# Designing a nanobody against a halocyanin domain protein

The target is a halocyanin domain-containing protein from Halobacteria: MEMSRRQILAGSGVALIGSIAGCLGGDDATGSDGNGGDTPTDEETDGNNSGNQEVADYLSEIANYDGINDRTDEGSVTVRNGAVDGAGQQFVFDPAAIRVSLGTDVTWEWVDSNSHSVTAEDETFDSSLISGEGETWAYTFDEPGTYLYYCIAHRALEQKGAIVVE

The starting binder is a 116-residue nanobody (VHH): EVQLVESGGGLVQAGGSLRLSCAASGSIQGFIGAGWYRQAPGKQRVVVASILGGFFIFYSNSVKGRFTISRDNAKNTVYLQMNSLKPEDTAVYYCWLLTLDGYDYWGQGTQVTVSS

Residues are numbered sequentially along each chain, not by an antibody scheme. All structures and binding effects here come from computation rather than measurement.

The site consists mostly of target loops, including Asn114 and Ser115, Leu129, and Ala153 and His154, along with Gln90 and the strand residue Phe91. The nanobody meets it with CDR3 and the framework residues Tyr37 and Trp106. Each mutant is made from the running best, initially the starting design, and compared with it.

## Asp104→Asn

Problem: What happens when the binder's CDR3 residue Asp104 becomes Asn?

Solution: Predicted binding is much weaker, and the substitution is dropped. Asp104 packs against the target's Ser115 and hydrogen-bonds to its side chain and backbone, while its own backbone bonds to the target's Asn114. The mutant has no reliable pose. Asn is nearly the same size but neutral, with a donor replacing an acceptor oxygen, which suggests that the carboxylate matters.

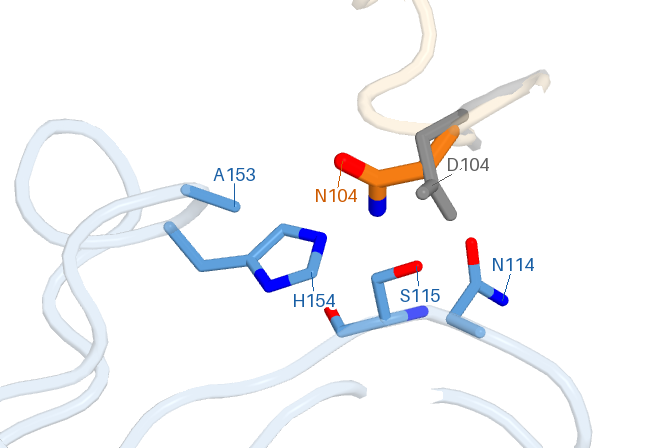
Asp104→Asn is overlaid on the earlier pose, with the old side chain gray, the new one orange and the target's Asn114, Ser115, Ala153 and His154 blue. In every panel, a dashed line is a polar contact in that particular model; the text counts only contacts that most of the models share.

## Leu98→Tyr and Asp101→Ser

Problem: How does the binder fare with Leu98→Tyr and Asp101→Ser, both in CDR3?

Solution: It ranks far worse, so neither is kept. Leu98 rests against the target's Ala153, whereas Asp101 only grazes the target's Phe91 and Leu157. The mutant cannot be placed with confidence. Tyrosine may be too bulky beside Ala153, although this pair alone cannot assign the blame.

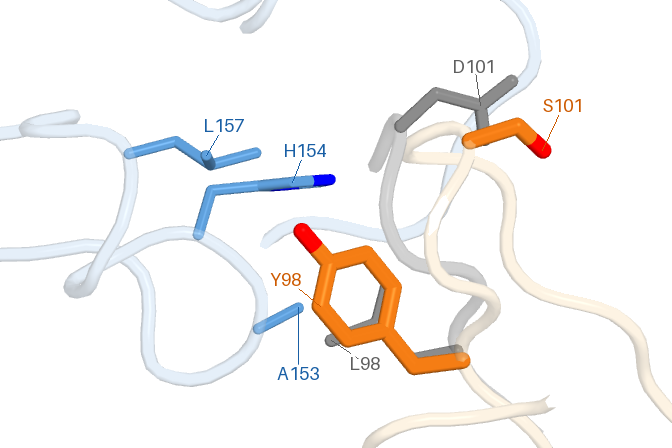
Leu98→Tyr and Asp101→Ser are laid onto the earlier pose near the target's Ala153, His154 and Leu157.

## Gly102→Asp

Problem: What is the effect of Gly102→Asp in the binder's CDR3?

Solution: The substitution is predicted to be severely damaging and is discarded. The Gly102 backbone hydrogen-bonds to the target's His154, but with Asp no dependable pose emerges. Glycine takes little room and allows unusual backbone angles, and either property may be needed for this close approach.

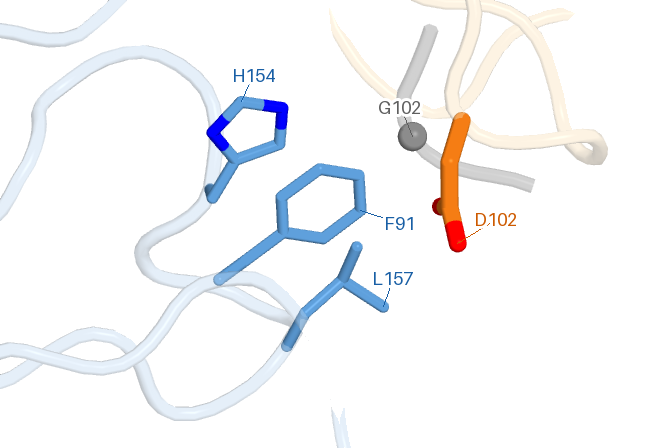
Gly102→Asp is shown with the target's Phe91, His154 and Leu157.

## Leu52→Arg and Asp104→Gly

Problem: Where does a binder with Leu52→Arg in CDR2 and Asp104→Gly in CDR3 rank?

Solution: Computed binding goes down steeply, and the starting design stays. Leu52 only brushes the target's Ile152, while Asp104 bonds to its Asn114 and Ser115. The mutant's placement is uncertain. Losing the carboxylate could be explanation enough, though a charged arginine beside a hydrophobic isoleucine may contribute.

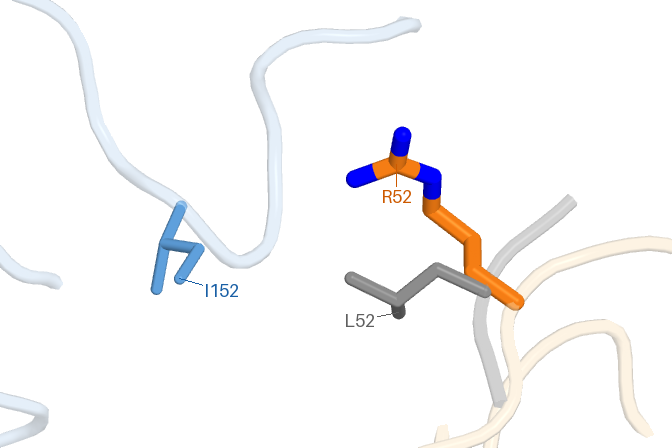
Leu52→Arg is overlaid on the earlier pose beside the target's Ile152.

## Gly102→Trp and Asp104→Asn

Problem: What follows from combining Gly102→Trp and Asp104→Asn in the binder's CDR3?

Solution: Predicted binding is greatly reduced, and both are set aside. The original residues bond to the target's His154, Asn114 and Ser115, but the mutant finds no convincing pose. Since Asn104 does this alone, the result says little about tryptophan except that it offers no rescue.

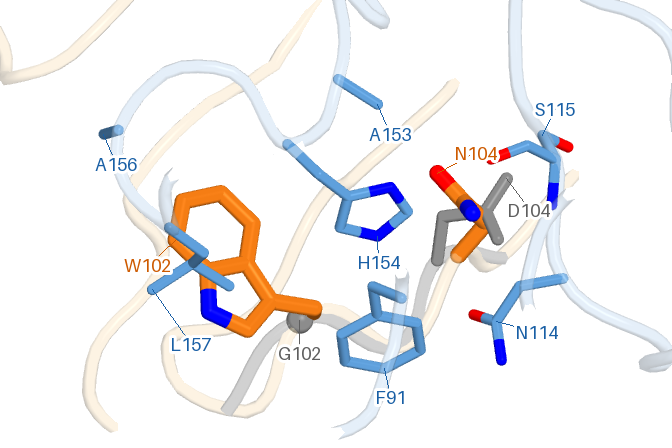
Gly102→Trp and Asp104→Asn are laid onto the earlier pose, near target residues including Phe91, Asn114, Ser115 and His154.

## Thr99→Ser and Asp101→Ser

Problem: How do the CDR3 substitutions Thr99→Ser and Asp101→Ser affect the binder?

Solution: Predicted binding is stronger, and this mutant becomes the running best. Position 99 has no lasting target contact before or after, and position 101 still just grazes the target's Phe91 and Leu157.

The pose shifts, however. The binder's Tyr37 gains packing and a hydrogen bond with the target's Ser115, and its Gln44 settles against the target's Ile130. Meanwhile the binder's Trp96 stops packing against Leu129 and Ala153, and its Trp106 loses the bond to Ser115. The smaller serines may let the loop reseat, but neither can be credited alone. Ser101's presence here also points to Leu98→Tyr as the likelier cause of that earlier pair's loss.

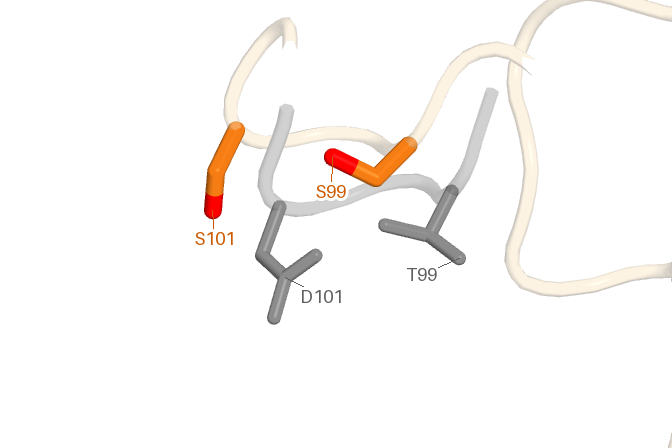
Asp101→Ser and Thr99→Ser are shown with the old binder laid onto the new pose and no target residue close enough to draw.

## Ile32→Tyr

Problem: What does Ile32→Tyr in the binder's CDR1 do?

Solution: Computed binding goes up, so Tyr32 joins the running best. Ile32 makes no consistent contact, whereas the longer tyrosine just reaches the target's Ala153, and the pose shifts again. The ring may help seat the binder, but so light a touch does not fully explain the gain.

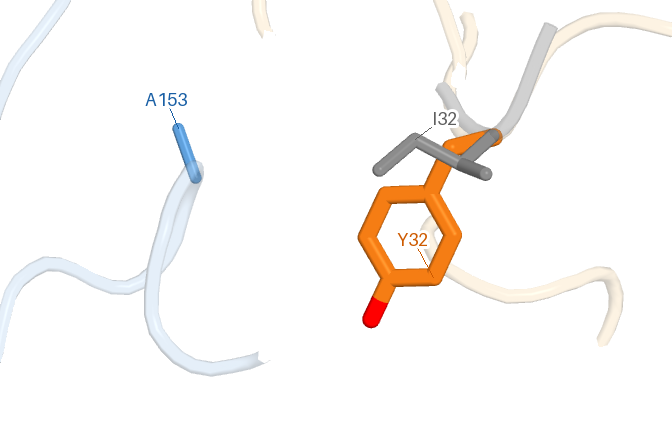
Ile32→Tyr is shown beside the target's Ala153.

## Ala34→Val and Leu100→Tyr

Problem: How does the binder respond to Ala34→Val in CDR1 with Leu100→Tyr in CDR3?

Solution: The pair is predicted to be advantageous, and both are carried forward. Position 34 has no steady contact with either side chain, and Tyr100 skims the target's Leu157 just as leucine does. The binder's Asp104 even loses its hydrogen bond to the target's Ser115 side chain. These contacts do not explain the improvement, and the two effects cannot be separated.

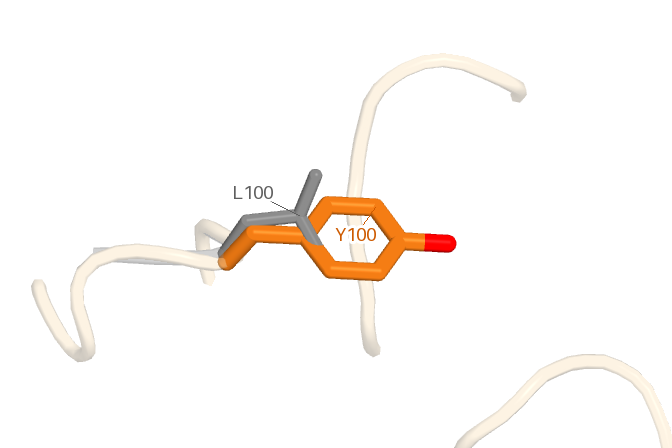
Leu100→Tyr is shown with no target residue near enough to draw.

## Phe58→His and Trp96→Gln

Problem: What results from the binder substitutions Phe58→His in CDR2 and Trp96→Gln in CDR3?

Solution: Predicted binding is essentially unchanged, and the running best stands. Position 58 trades a faint contact with the target's Ser128 for one with Ile152. Trp96 by now only brushes the target's Ser115 and Leu129, and Gln96 has no regular contact. The binder's Asp104 regains its bond to the Ser115 side chain but loses packing there. Both rings seem peripheral in this pose, which would explain why more polar replacements are tolerated.

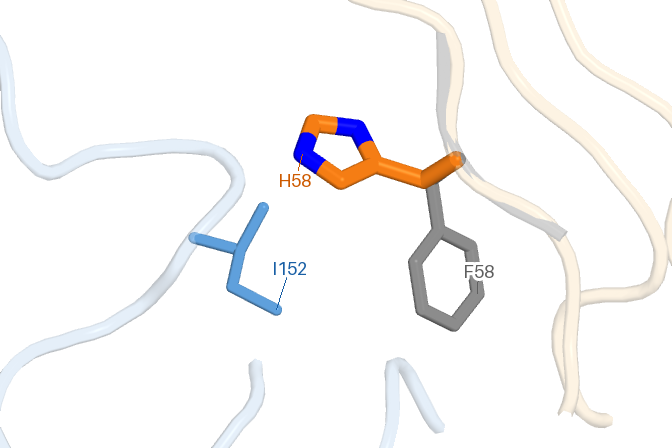
Phe58→His is shown near the target's Ile152, with the old binder laid onto the new pose.

## Gly102→Asn and Asp104→Glu

Problem: How does a binder carrying Gly102→Asn and Asp104→Glu in CDR3 compare?

Solution: It ranks much worse and is not kept. In the running best, Gly102 bonds to the target's His154, while Asp104 packs against the target's Asn114 and Ser115 and bonds to both. The mutant yields no trustworthy pose. Glu preserves the charge but adds length, and Asn adds a side chain at 102, so either could disturb a close fit.

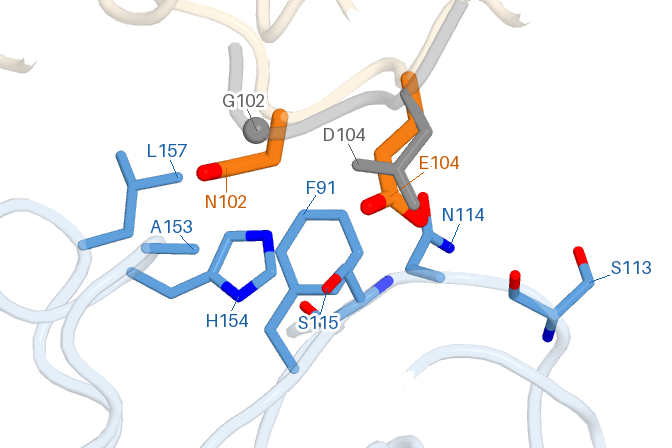
Asp104→Glu and Gly102→Asn are overlaid on the earlier pose, near target residues including Asn114, Ser115 and His154.

## Asp104→Tyr

Problem: What happens with Asp104→Tyr in the binder's CDR3?

Solution: Predicted binding falls sharply, and Asp104 stays. Its packing and hydrogen bonds at the target's Asn114 and Ser115 give way to an uncertain pose. A large neutral ring is probably a poor replacement for a compact carboxylate against this polar loop.

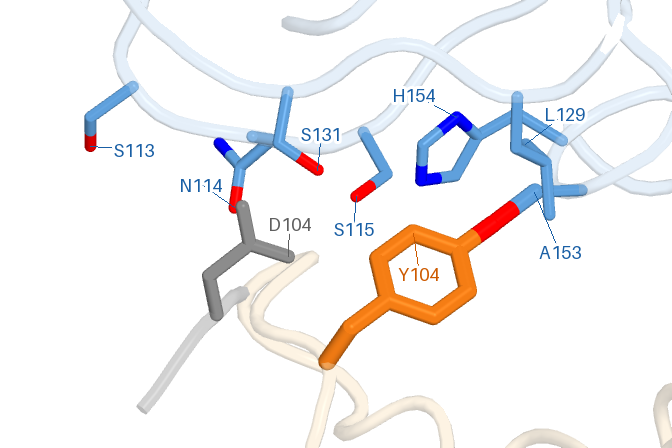
Asp104→Tyr is shown among target residues including Asn114, Ser115, Leu129 and His154.

## Tyr103→Phe

Problem: What is the effect of Tyr103→Phe in the binder's CDR3?

Solution: The mutant ranks about the same, so Tyr103 is retained. Tyrosine hydrogen-bonds to the target's Gln90 and packs against Gln90 and Phe91. Phenylalanine loses the bond but keeps the packing, suggesting that the ring matters more than the hydroxyl.

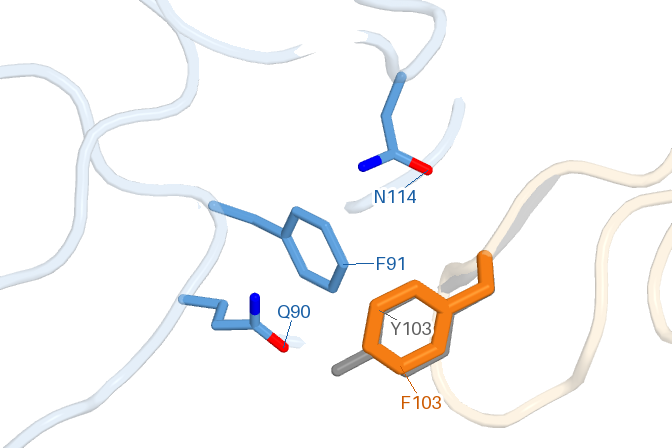
Tyr103→Phe is shown with the target's Gln90, Phe91 and Asn114, the old binder laid onto the new pose.

## Leu52→Phe and Tyr103→Trp

Problem: How do Leu52→Phe in CDR2 and Tyr103→Trp in CDR3 affect the binder?

Solution: They are predicted to be tolerated, without a gain, and are not adopted. Leu52 now packs against the target's Ile152, and Phe52 does so while also reaching Leu129. Trp103 keeps the packing against the target's Gln90 and Phe91 but lacks the hydrogen bond. The backbone bond to the target's Asn114 passes from the binder's Asp104 to its Gly102. Both positions appear to have room for a larger hydrophobic side chain.

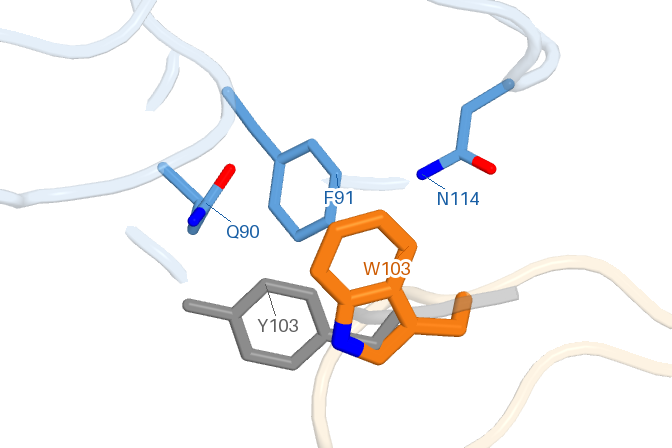
Tyr103→Trp is shown beside the target's Gln90, Phe91 and Asn114.

## Leu52→Tyr and Asp104→Glu

Problem: Where do Leu52→Tyr in CDR2 and Asp104→Glu in CDR3 leave the binder?

Solution: Predicted binding is far weaker, and both are rejected. Tyr52 packs against the target's Ile152 as leucine does. Glu104 keeps the packing at the target's Asn114 and Ser115 and the bond to the Ser115 backbone. It adds a bond to the Ser115 side chain but loses the backbone bond to Asn114. Next door, the binder's Tyr103 stops packing against the target's Gln90 and Phe91. The longer acid may displace CDR3, although Tyr52 could share responsibility.

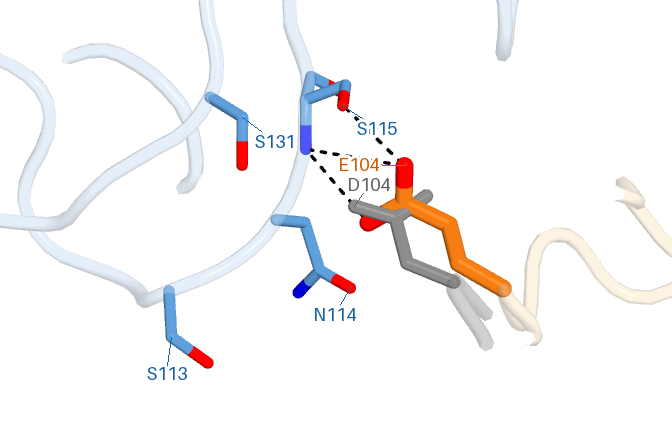
Asp104→Glu is shown with the target's Ser113, Asn114, Ser115 and Ser131.

## Tyr103→Asp and Asp104→Glu

Problem: What comes of pairing Tyr103→Asp with Asp104→Glu in the binder's CDR3?

Solution: Computed binding goes down, and the running best is unchanged. Asp103 makes no stable contact, giving up tyrosine's packing against the target's Gln90 and Phe91 and its bond to Gln90. Glu104 again bonds to the target's Ser115 without the backbone bond to Asn114, and the binder's Gly102 loses its bond to His154. A small acid probably cannot replace a ring against Phe91, but Glu104 may also contribute to the loss.

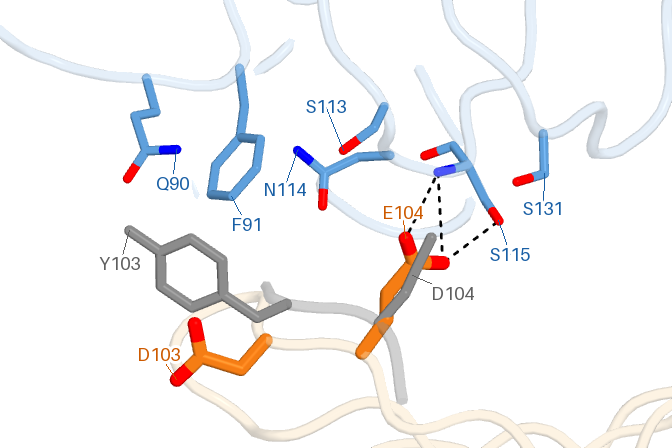
Asp104→Glu and Tyr103→Asp are shown near target residues including Gln90, Phe91, Asn114 and Ser115.

## The resulting design

The overall best carries Ile32→Tyr, Ala34→Val, Thr99→Ser, Leu100→Tyr and Asp101→Ser. It ranks far better than the start and has a confidently predicted interface.

Its sequence is: EVQLVESGGGLVQAGGSLRLSCAASGSIQGFYGVGWYRQAPGKQRVVVASILGGFFIFYSNSVKGRFTISRDNAKNTVYLQMNSLKPEDTAVYYCWLLSYSGYDYWGQGTQVTVSS

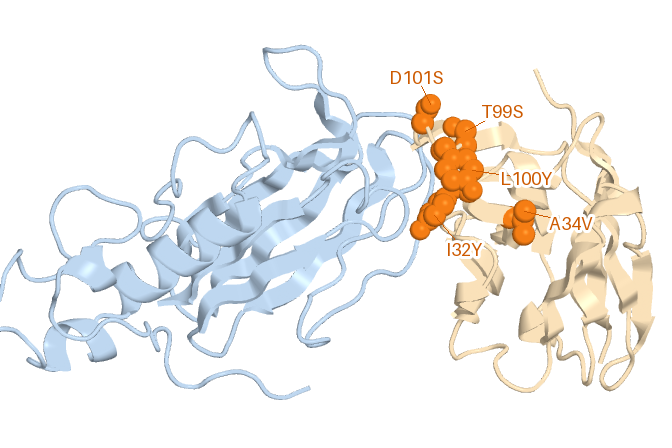
The whole complex is shown with the target pale blue, the binder pale orange and the side chains that differ from the start as orange spheres.

## What this target wants from a binder

The predictions favor preserving the binder's CDR3 residues 102 to 104. Position 102 is best left as glycine, its backbone bonded to the target's His154. Position 103 suits an aromatic ring against the target's Gln90 and Phe91, with the hydroxyl optional. Position 104 appears to need a short acid at the target's Asn114 and Ser115, since every mutant with Asn, Gly, Tyr or Glu there ranks worse. Hydrophobic support comes from the binder's Leu98 against the target's Ala153, and from Leu or Phe at 52 against Ile152.

The framework also carries the modelled interface, though these positions are untested. The binder's Tyr37 bonds to the target's Ser115 and packs against Leu129, and its Gln44 packs against Ile130 and bonds to Glu135 and the Thr136 backbone. The binder's Arg45 and Val47 pair backbone to backbone with the target's Ser131 and Leu129, respectively, and its Trp106 rests against Ser131.

The predicted gains come from positions with little or no direct contact: Tyr32, Ser99 with Ser101, and Val34 with Tyr100. The predictions therefore favor tuning these surroundings while avoiding a side chain at 102, any replacement of Asp104 and, less certainly, extra bulk at 98 or loss of the ring at 103.